Reshaping a helical minibinder against TsaE

The starting design is a 63-residue minibinder that lays two helices against TsaE, a tRNA threonylcarbamoyladenosine biosynthesis protein from an unclassified Lysobacter. All structures are predictions, and changes in binding are judged by a model's score for the interface, with no laboratory measurement.

Target: MDKFLPNPEATDAFAESLARTQQSPALIWLKGDLGAGKSAFSRAYLRTLGVTGAIKSPTYTLVELYALPDGRQAAHLDLYRLAGPDDVEFLGLPDRASLHIALIEWPEQGAIALGAPDLQIELSMQGEGRDARLTAMNPAAQAWLLRAESALAAL

Starting design: MTLEERKLIRIDELINAFLSRQRSLLRQYRAAGGGDRRQRELKQQAADANLAIRAAVHAVQDQ

Predicted structure:
Amino acid sequence: MDKFLPNPEATDAFAESLARTQQSPALIWLKGDLGAGKSAFSRAYLRTLGVTGAIKSPTYTLVELYALPDGRQAAHLDLYRLAGPDDVEFLGLPDRASLHIALIEWPEQGAIALGAPDLQIELSMQGEGRDARLTAMNPAAQAWLLRAESALAAL
Amino acid sequence: MTLEERKLIRIDELINAFLSRQRSLLRQYRAAGGGDRRQRELKQQAADANLAIRAAVHAVQDQ
């Protein structure tokens, strides 16, 4: 699925529609260069799930964990500093089943050690906006993208 | 040196030490021939270190 996001508000709205229509635990790979909007997407996603406190960049911590209202957690990762899957394998994250969502920036640095993604989202600059390429990695994720698009169109 | 520069240097030191520890735990994990108990203990040590590094980095950031 290819989508053009003309401004930051459009990025926020799409992140919100995905977060609101997520029905099962998921792992998202966020690809794109510095400044492509990965962190803005992640922040909007987390706010939609009910995170109310400070949302700190994981650039330096590698991992940030947030408690969700339903008792599960959300993880926000930045793997840029890591050298490969070995570094990721022993980060010491909670089991994937305890996480509602994992938002992984720079997945190329070894995110496969955490398992296959449900969605891959590649953000790139296009003029004043962003091009988003969304790839569903399984049938449930494909249905998720369709629900998110329907939810966004209803707004 | 500014306060922000001192913070980044300290954070870099903490993260490098954390990664060195996690790499050592992985080597021990792969070398473990004693079955599931030792490997579970090493995974728990990795999880404990992950919790500690976030707290340490947040403490530096909040100074």

The first helix runs past the target's Tyr60, Leu62 and Leu82 and forms salt bridges with its Arg81, Asp86, Asp87 and Glu89. The second meets the target between Lys56 and Leu65, and both flank target Phe90. Below, residues belong to the binder unless assigned to the target. Each variant is compared with the parent sequence, the best design up to that point.

1. What does L19M do in the first helix? The variant is inferior by the score. Leu19 rests against target Leu82, whereas with methionine the model cannot place the binder confidently. Both are hydrophobic, so leucine's branched shape may matter.

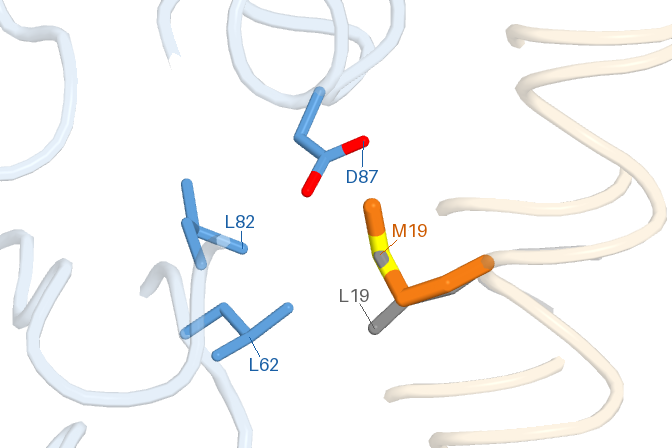
L19M near target Leu62, Leu82 and Asp87, with the old side chain gray, the new one orange and target residues blue. These views use one predicted model apiece and draw its polar contacts as dashes; the text follows the consensus of the predictions, so the two can differ.

2. How does F18Y/L25W/L26Y/H58Y fare? It is expected to reduce affinity. The new aromatics keep their predecessors' partners, and Tyr58 adds target Thr61. However, Arg30 loses its salt bridges to target Asp86 and Glu89, and Ile15 leaves target Arg81. Extra bulk may disturb these neighbors, though no single mutation can be blamed.

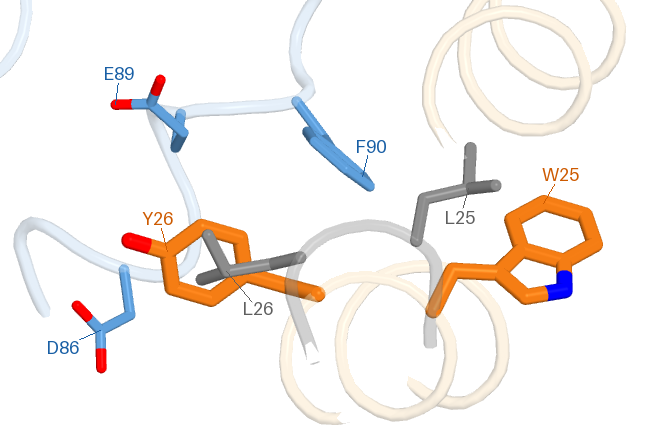
L26Y and L25W beside target Asp86, Glu89 and Phe90.

3. What follows from R54I in the second helix? The score is essentially unchanged, and the parent sequence stays. Arg54 lies along target Val63, Glu64 and Leu65; isoleucine keeps only Val63, and Ile15 slips off target Tyr60. Arginine's long reach appears dispensable.

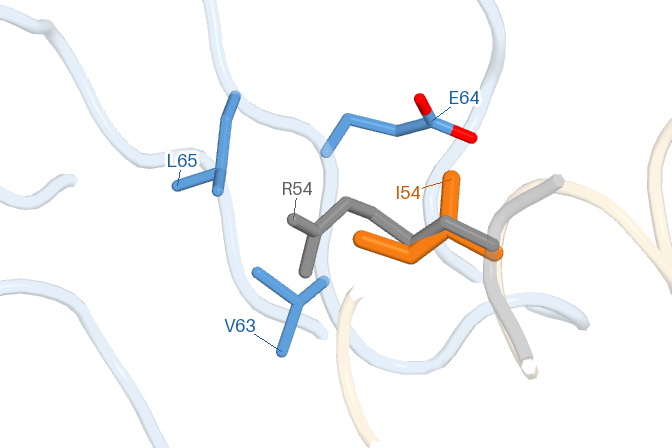
R54I with target Val63, Glu64 and Leu65.

4. What happens with L19Y? It is expected to reduce affinity sharply. No reliable binding arrangement emerges, perhaps because a large ring with a polar tip cannot fit where leucine meets target Leu82.

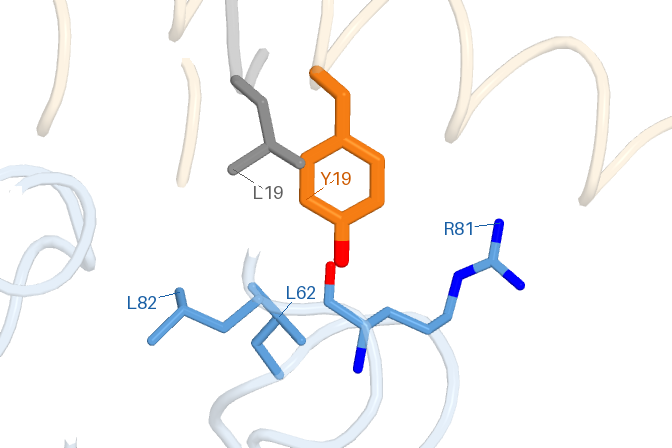
L19Y with target Leu62, Arg81 and Leu82.

5. How does N16F in the first helix compare? It is inferior by the score. Asn16 only grazes target Arg81, and phenylalanine finds no lasting partner, while Arg54 loses target Leu65. The ring probably adds hydrophobic surface with nothing to cover it.

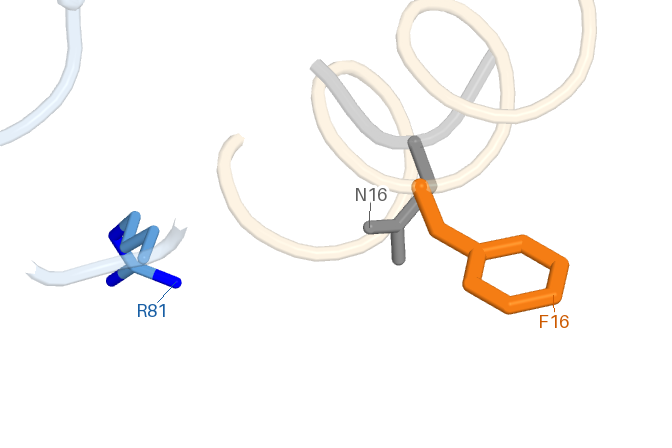
N16F near target Arg81.

6. What does L8V do near the amino terminus? The mutation is expected to reduce affinity. Leu8 sits against target Tyr60, which the shorter valine scarcely reaches, and Asn50 also loses target Gly92. Covering the tyrosine ring seems to require a longer side chain.

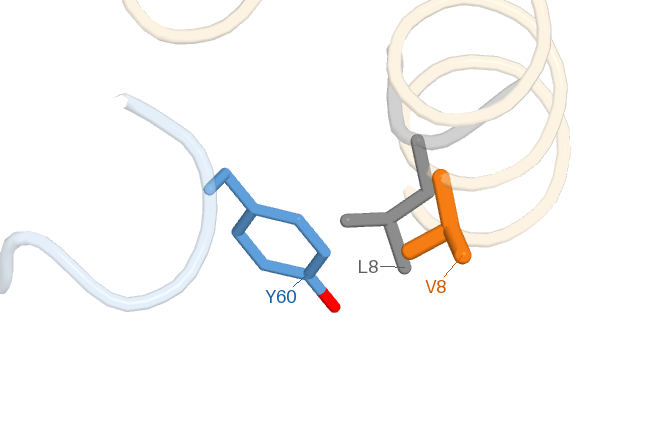
L8V beside target Tyr60.

7. Where does L19V lead? The variant is far inferior by the score, and its placement is uncertain. Valine may be too short to reach target Leu82 as leucine does. With larger replacements also unfavorable, this site appears to demand a close fit.

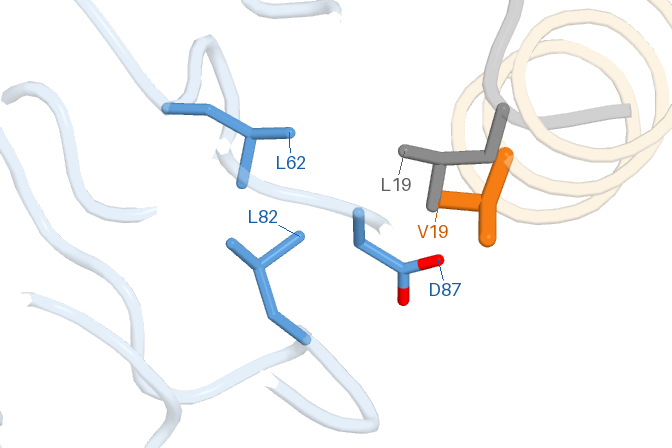
L19V with target Leu62, Leu82 and Asp87.

8. What is the effect of R54M? It is expected to reduce affinity. Methionine keeps target Val63 and gives up the target's Glu64 and Leu65. Isoleucine does the same at no apparent cost, so these contacts do not explain the difference.

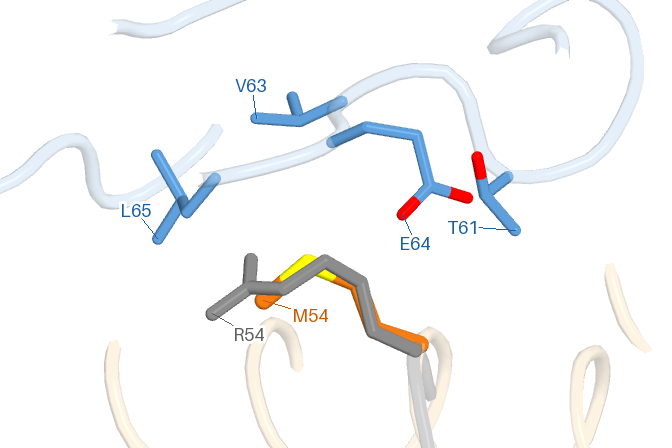
R54M with target Thr61, Val63, Glu64 and Leu65.

9. How does A47Y in the second helix fare? It is superior by the score and becomes the parent sequence. Ala47 hardly reaches target Gly92, but tyrosine extends to target Pro94. Aromatic rings pair well with proline, which plausibly outweighs the loss of Ile15's contact with target Tyr60.

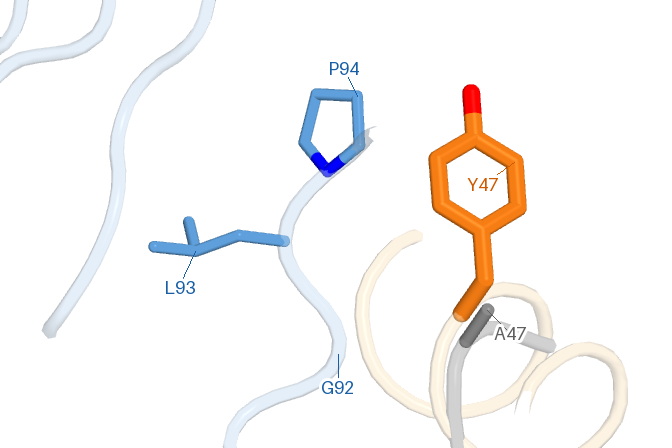
A47Y with target Gly92, Leu93 and Pro94.

10. What comes of D12F/Q22R/L42E/R54M? The combination is expected to reduce affinity greatly, and the model finds no dependable complex. It removes Asp12, the salt-bridge partner of target Arg81, and Gln22, which hydrogen-bonds to the target backbone at Phe90 and Leu91. It also puts a charge near that phenylalanine and repeats the unfavorable R54M. Any of these could contribute.

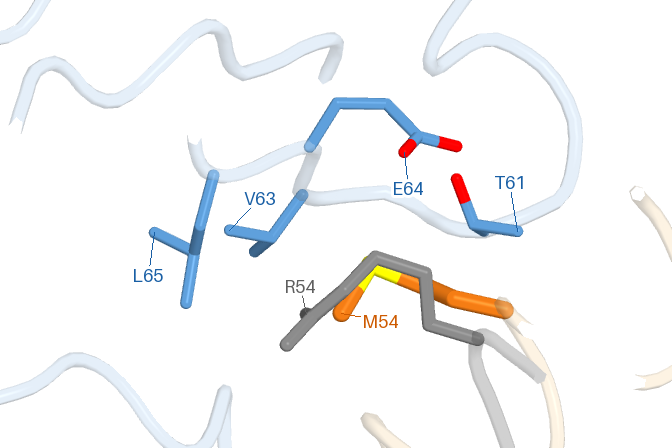
R54M, one of this variant's mutations, with target Thr61, Val63, Glu64 and Leu65.

11. How does L19D/L26F/R30N/Y47Q compare? It is far inferior by the score, with no trustworthy placement. Aspartate brings charge to the hydrophobic spot by target Leu82, and position 26 grows bulkier. Gone are the arginine that pairs with target Asp86 and Glu89 and the ring on target Pro94. The effects cannot be separated.

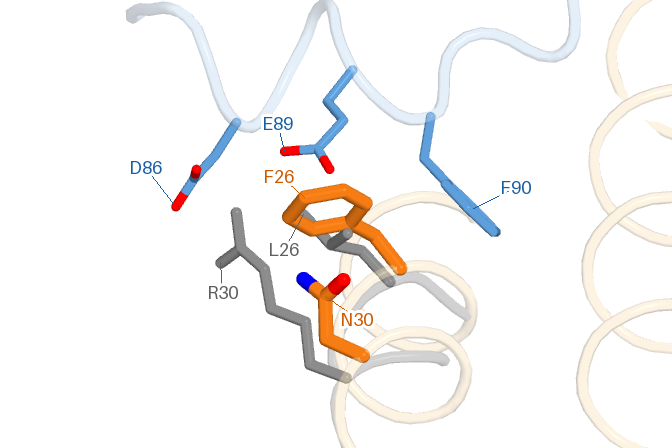
L26F and R30N laid onto the earlier design's pose, with target Asp86, Glu89 and Phe90.

12. What does I53F do in the second helix? It is expected to enhance affinity and joins A47Y in the parent sequence. Ile53 has no consistent partner, whereas phenylalanine lies against target Thr61 and Leu62, and Ile15 regains target Tyr60. Filling this space seems worth the contacts lost: Asn16's hydrogen bond to target Arg81, Arg54's touch on target Glu64 and Asp62's salt bridge to target Lys56.

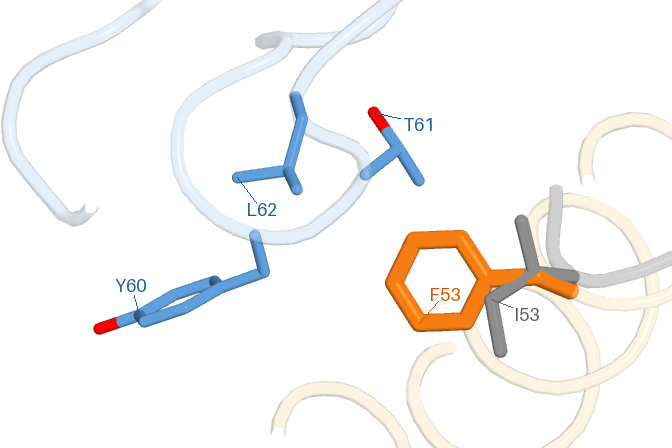
I53F with target Tyr60, Thr61 and Leu62.

13. What follows from F18L in the first helix? The variant is inferior by the score. Phe18 spans target Leu62 and Leu91; leucine only brushes the former. Gln22 also loses its hydrogen bond to target Leu91. Despite some new contacts nearby, the smaller side chain probably leaves a hydrophobic gap.

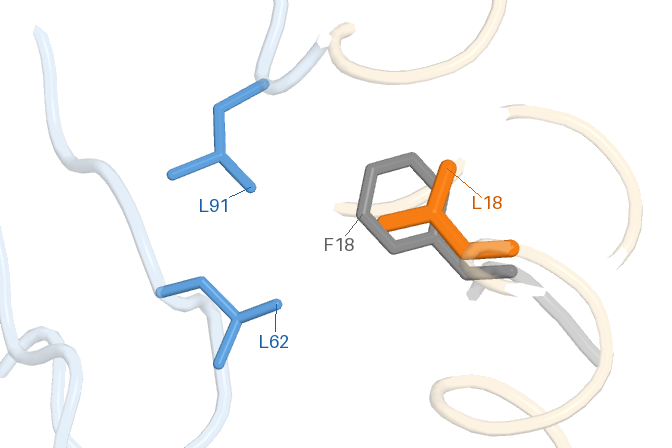
F18L with target Leu62 and Leu91.

14. What happens with I15F/L19I/N50L/R54K? Predicted affinity is about the same, so none is kept. Phe15 trades target Tyr60 for target Leu62 and Leu82, while Ile19 only skims Leu82. Leu50 gives up a backbone hydrogen bond to target Leu91 but reaches target Val63, which is also Lys54's sole partner. Gains and losses may cancel.

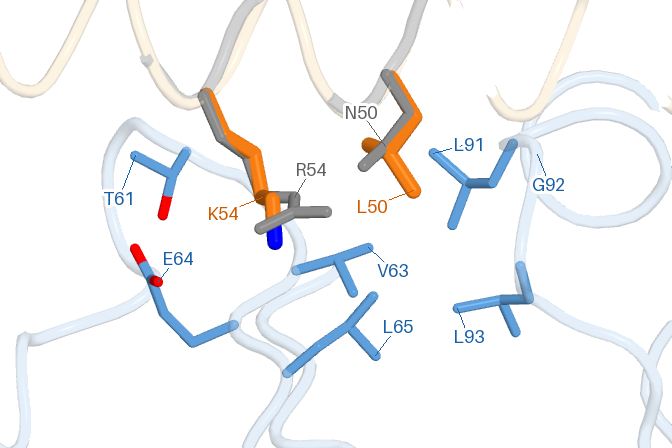
N50L and R54K with target residues including Val63, Leu91 and Gly92.

15. How does L42I in the second helix fare? It is level by the score, leaving the parent sequence in place. Isoleucine settles against target Phe90, which leucine only grazes, while Leu26 loses target Glu89. With several side chains already around that ring, another may add little.

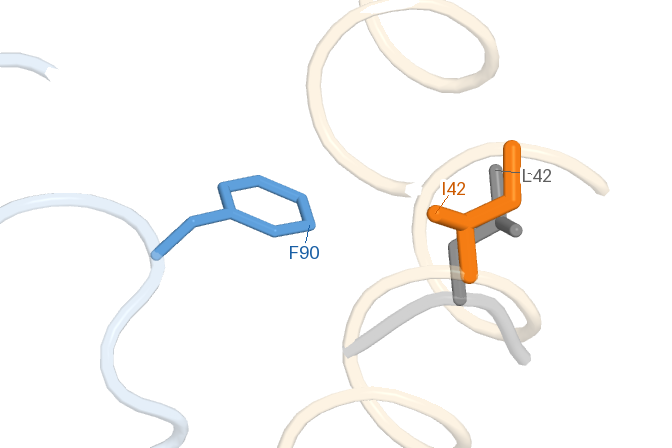
L42I beside target Phe90.

16. What is the effect of L8F/Q22L/K43F/H58L? It is expected to reduce affinity substantially. All four positions still touch the target, but Leu22 cannot make glutamine's bonds to the target backbone at Phe90 and Leu91, nor Leu58 histidine's bond to target Glu64. Arg54 gains a salt bridge to that glutamate, while some packing elsewhere disappears. The missing hydrogen bonds are a plausible cause, though no mutation is tested alone.

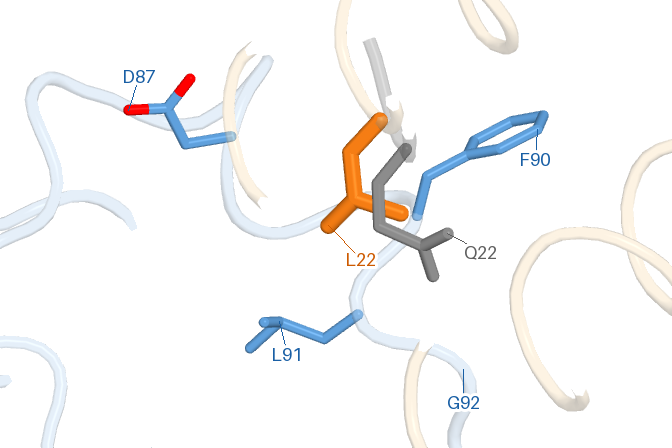
Q22L with target Asp87, Phe90, Leu91 and Gly92.

17. Where does L25F/L42F/F53R/R54Y lead? The variant is far inferior by the score and cannot be positioned with confidence. Arginine replaces the ring on target Thr61 and Leu62, while new aromatics may crowd target Phe90 and Val63. Charge at a hydrophobic site and excess bulk are both possible explanations.

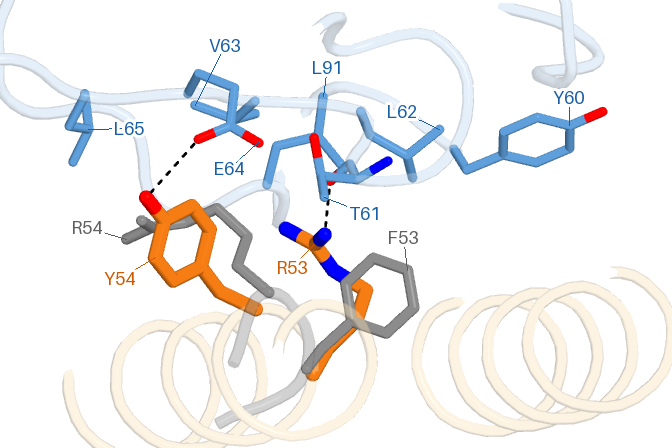
R54Y and F53R with target residues including Thr61, Leu62 and Val63.

18. How does S20A/D36E/N50L/R54I compare? It is superior by the score, and all four mutations are kept. Leu50 exchanges asparagine's hydrogen bond for packing against target Val63 and Leu93, retaining target Gly92. Ile54 covers target Thr61 and Val63, and Asp62 again pairs with target Lys56. Positions 20 and 36 have no regular target contact before or after. A continuous hydrophobic patch may explain the gain, but no mutation can take sole credit.

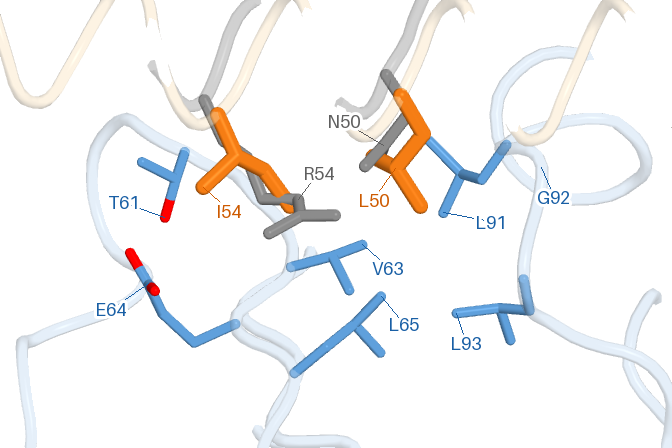
N50L and R54I with target residues including Thr61, Val63, Gly92 and Leu93.

This last variant is the best overall, carrying S20A/D36E/A47Y/N50L/I53F/R54I. It is far superior to the starting design by the score, and its interface is predicted with confidence.

Final design: MTLEERKLIRIDELINAFLARQRSLLRQYRAAGGGERRQRELKQQAYDALLAFIAAVHAVQDQ

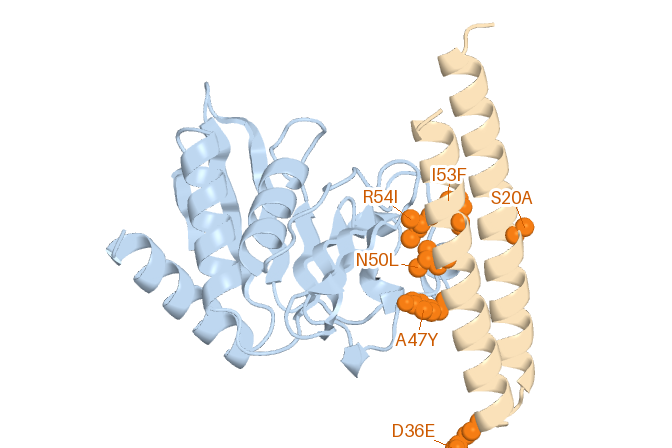
The final complex, with the target pale blue, the binder pale orange and side chains that differ from the start as orange spheres.

For this target, the predictions favor closely fitted hydrophobic side chains bordered by polar contacts. On the first helix, that means Leu8, Ile11 and Ile15 over target Tyr60, Phe18 across target Leu62 and Leu91, and Leu19 against target Leu82. Leu25, Leu26 and Tyr29 surround target Phe90, joined by Lys43 and Ala46. On the second helix, the predictions favor aromatics at 47 and 53, reaching target Pro94 and the Thr61–Leu62 loop respectively. Leu50 and Ile54 near target Val63 are supported only as part of a combination.

The best model also retains hydrogen bonds from Gln22 to the target backbone and from His58 to target Glu64. Its charges complement the target's: Asp12 faces Arg81, Asp62 faces Lys56, and Arg23 and Arg30 face the acidic Asp86, Asp87 and Glu89. The predictions argue against shrinking positions 8 or 18, replacing Leu19, or placing phenylalanine at 16 or methionine at 54. Less directly, they discourage crowding target Phe90, putting charge at hydrophobic sites and stripping away several polar contacts at once.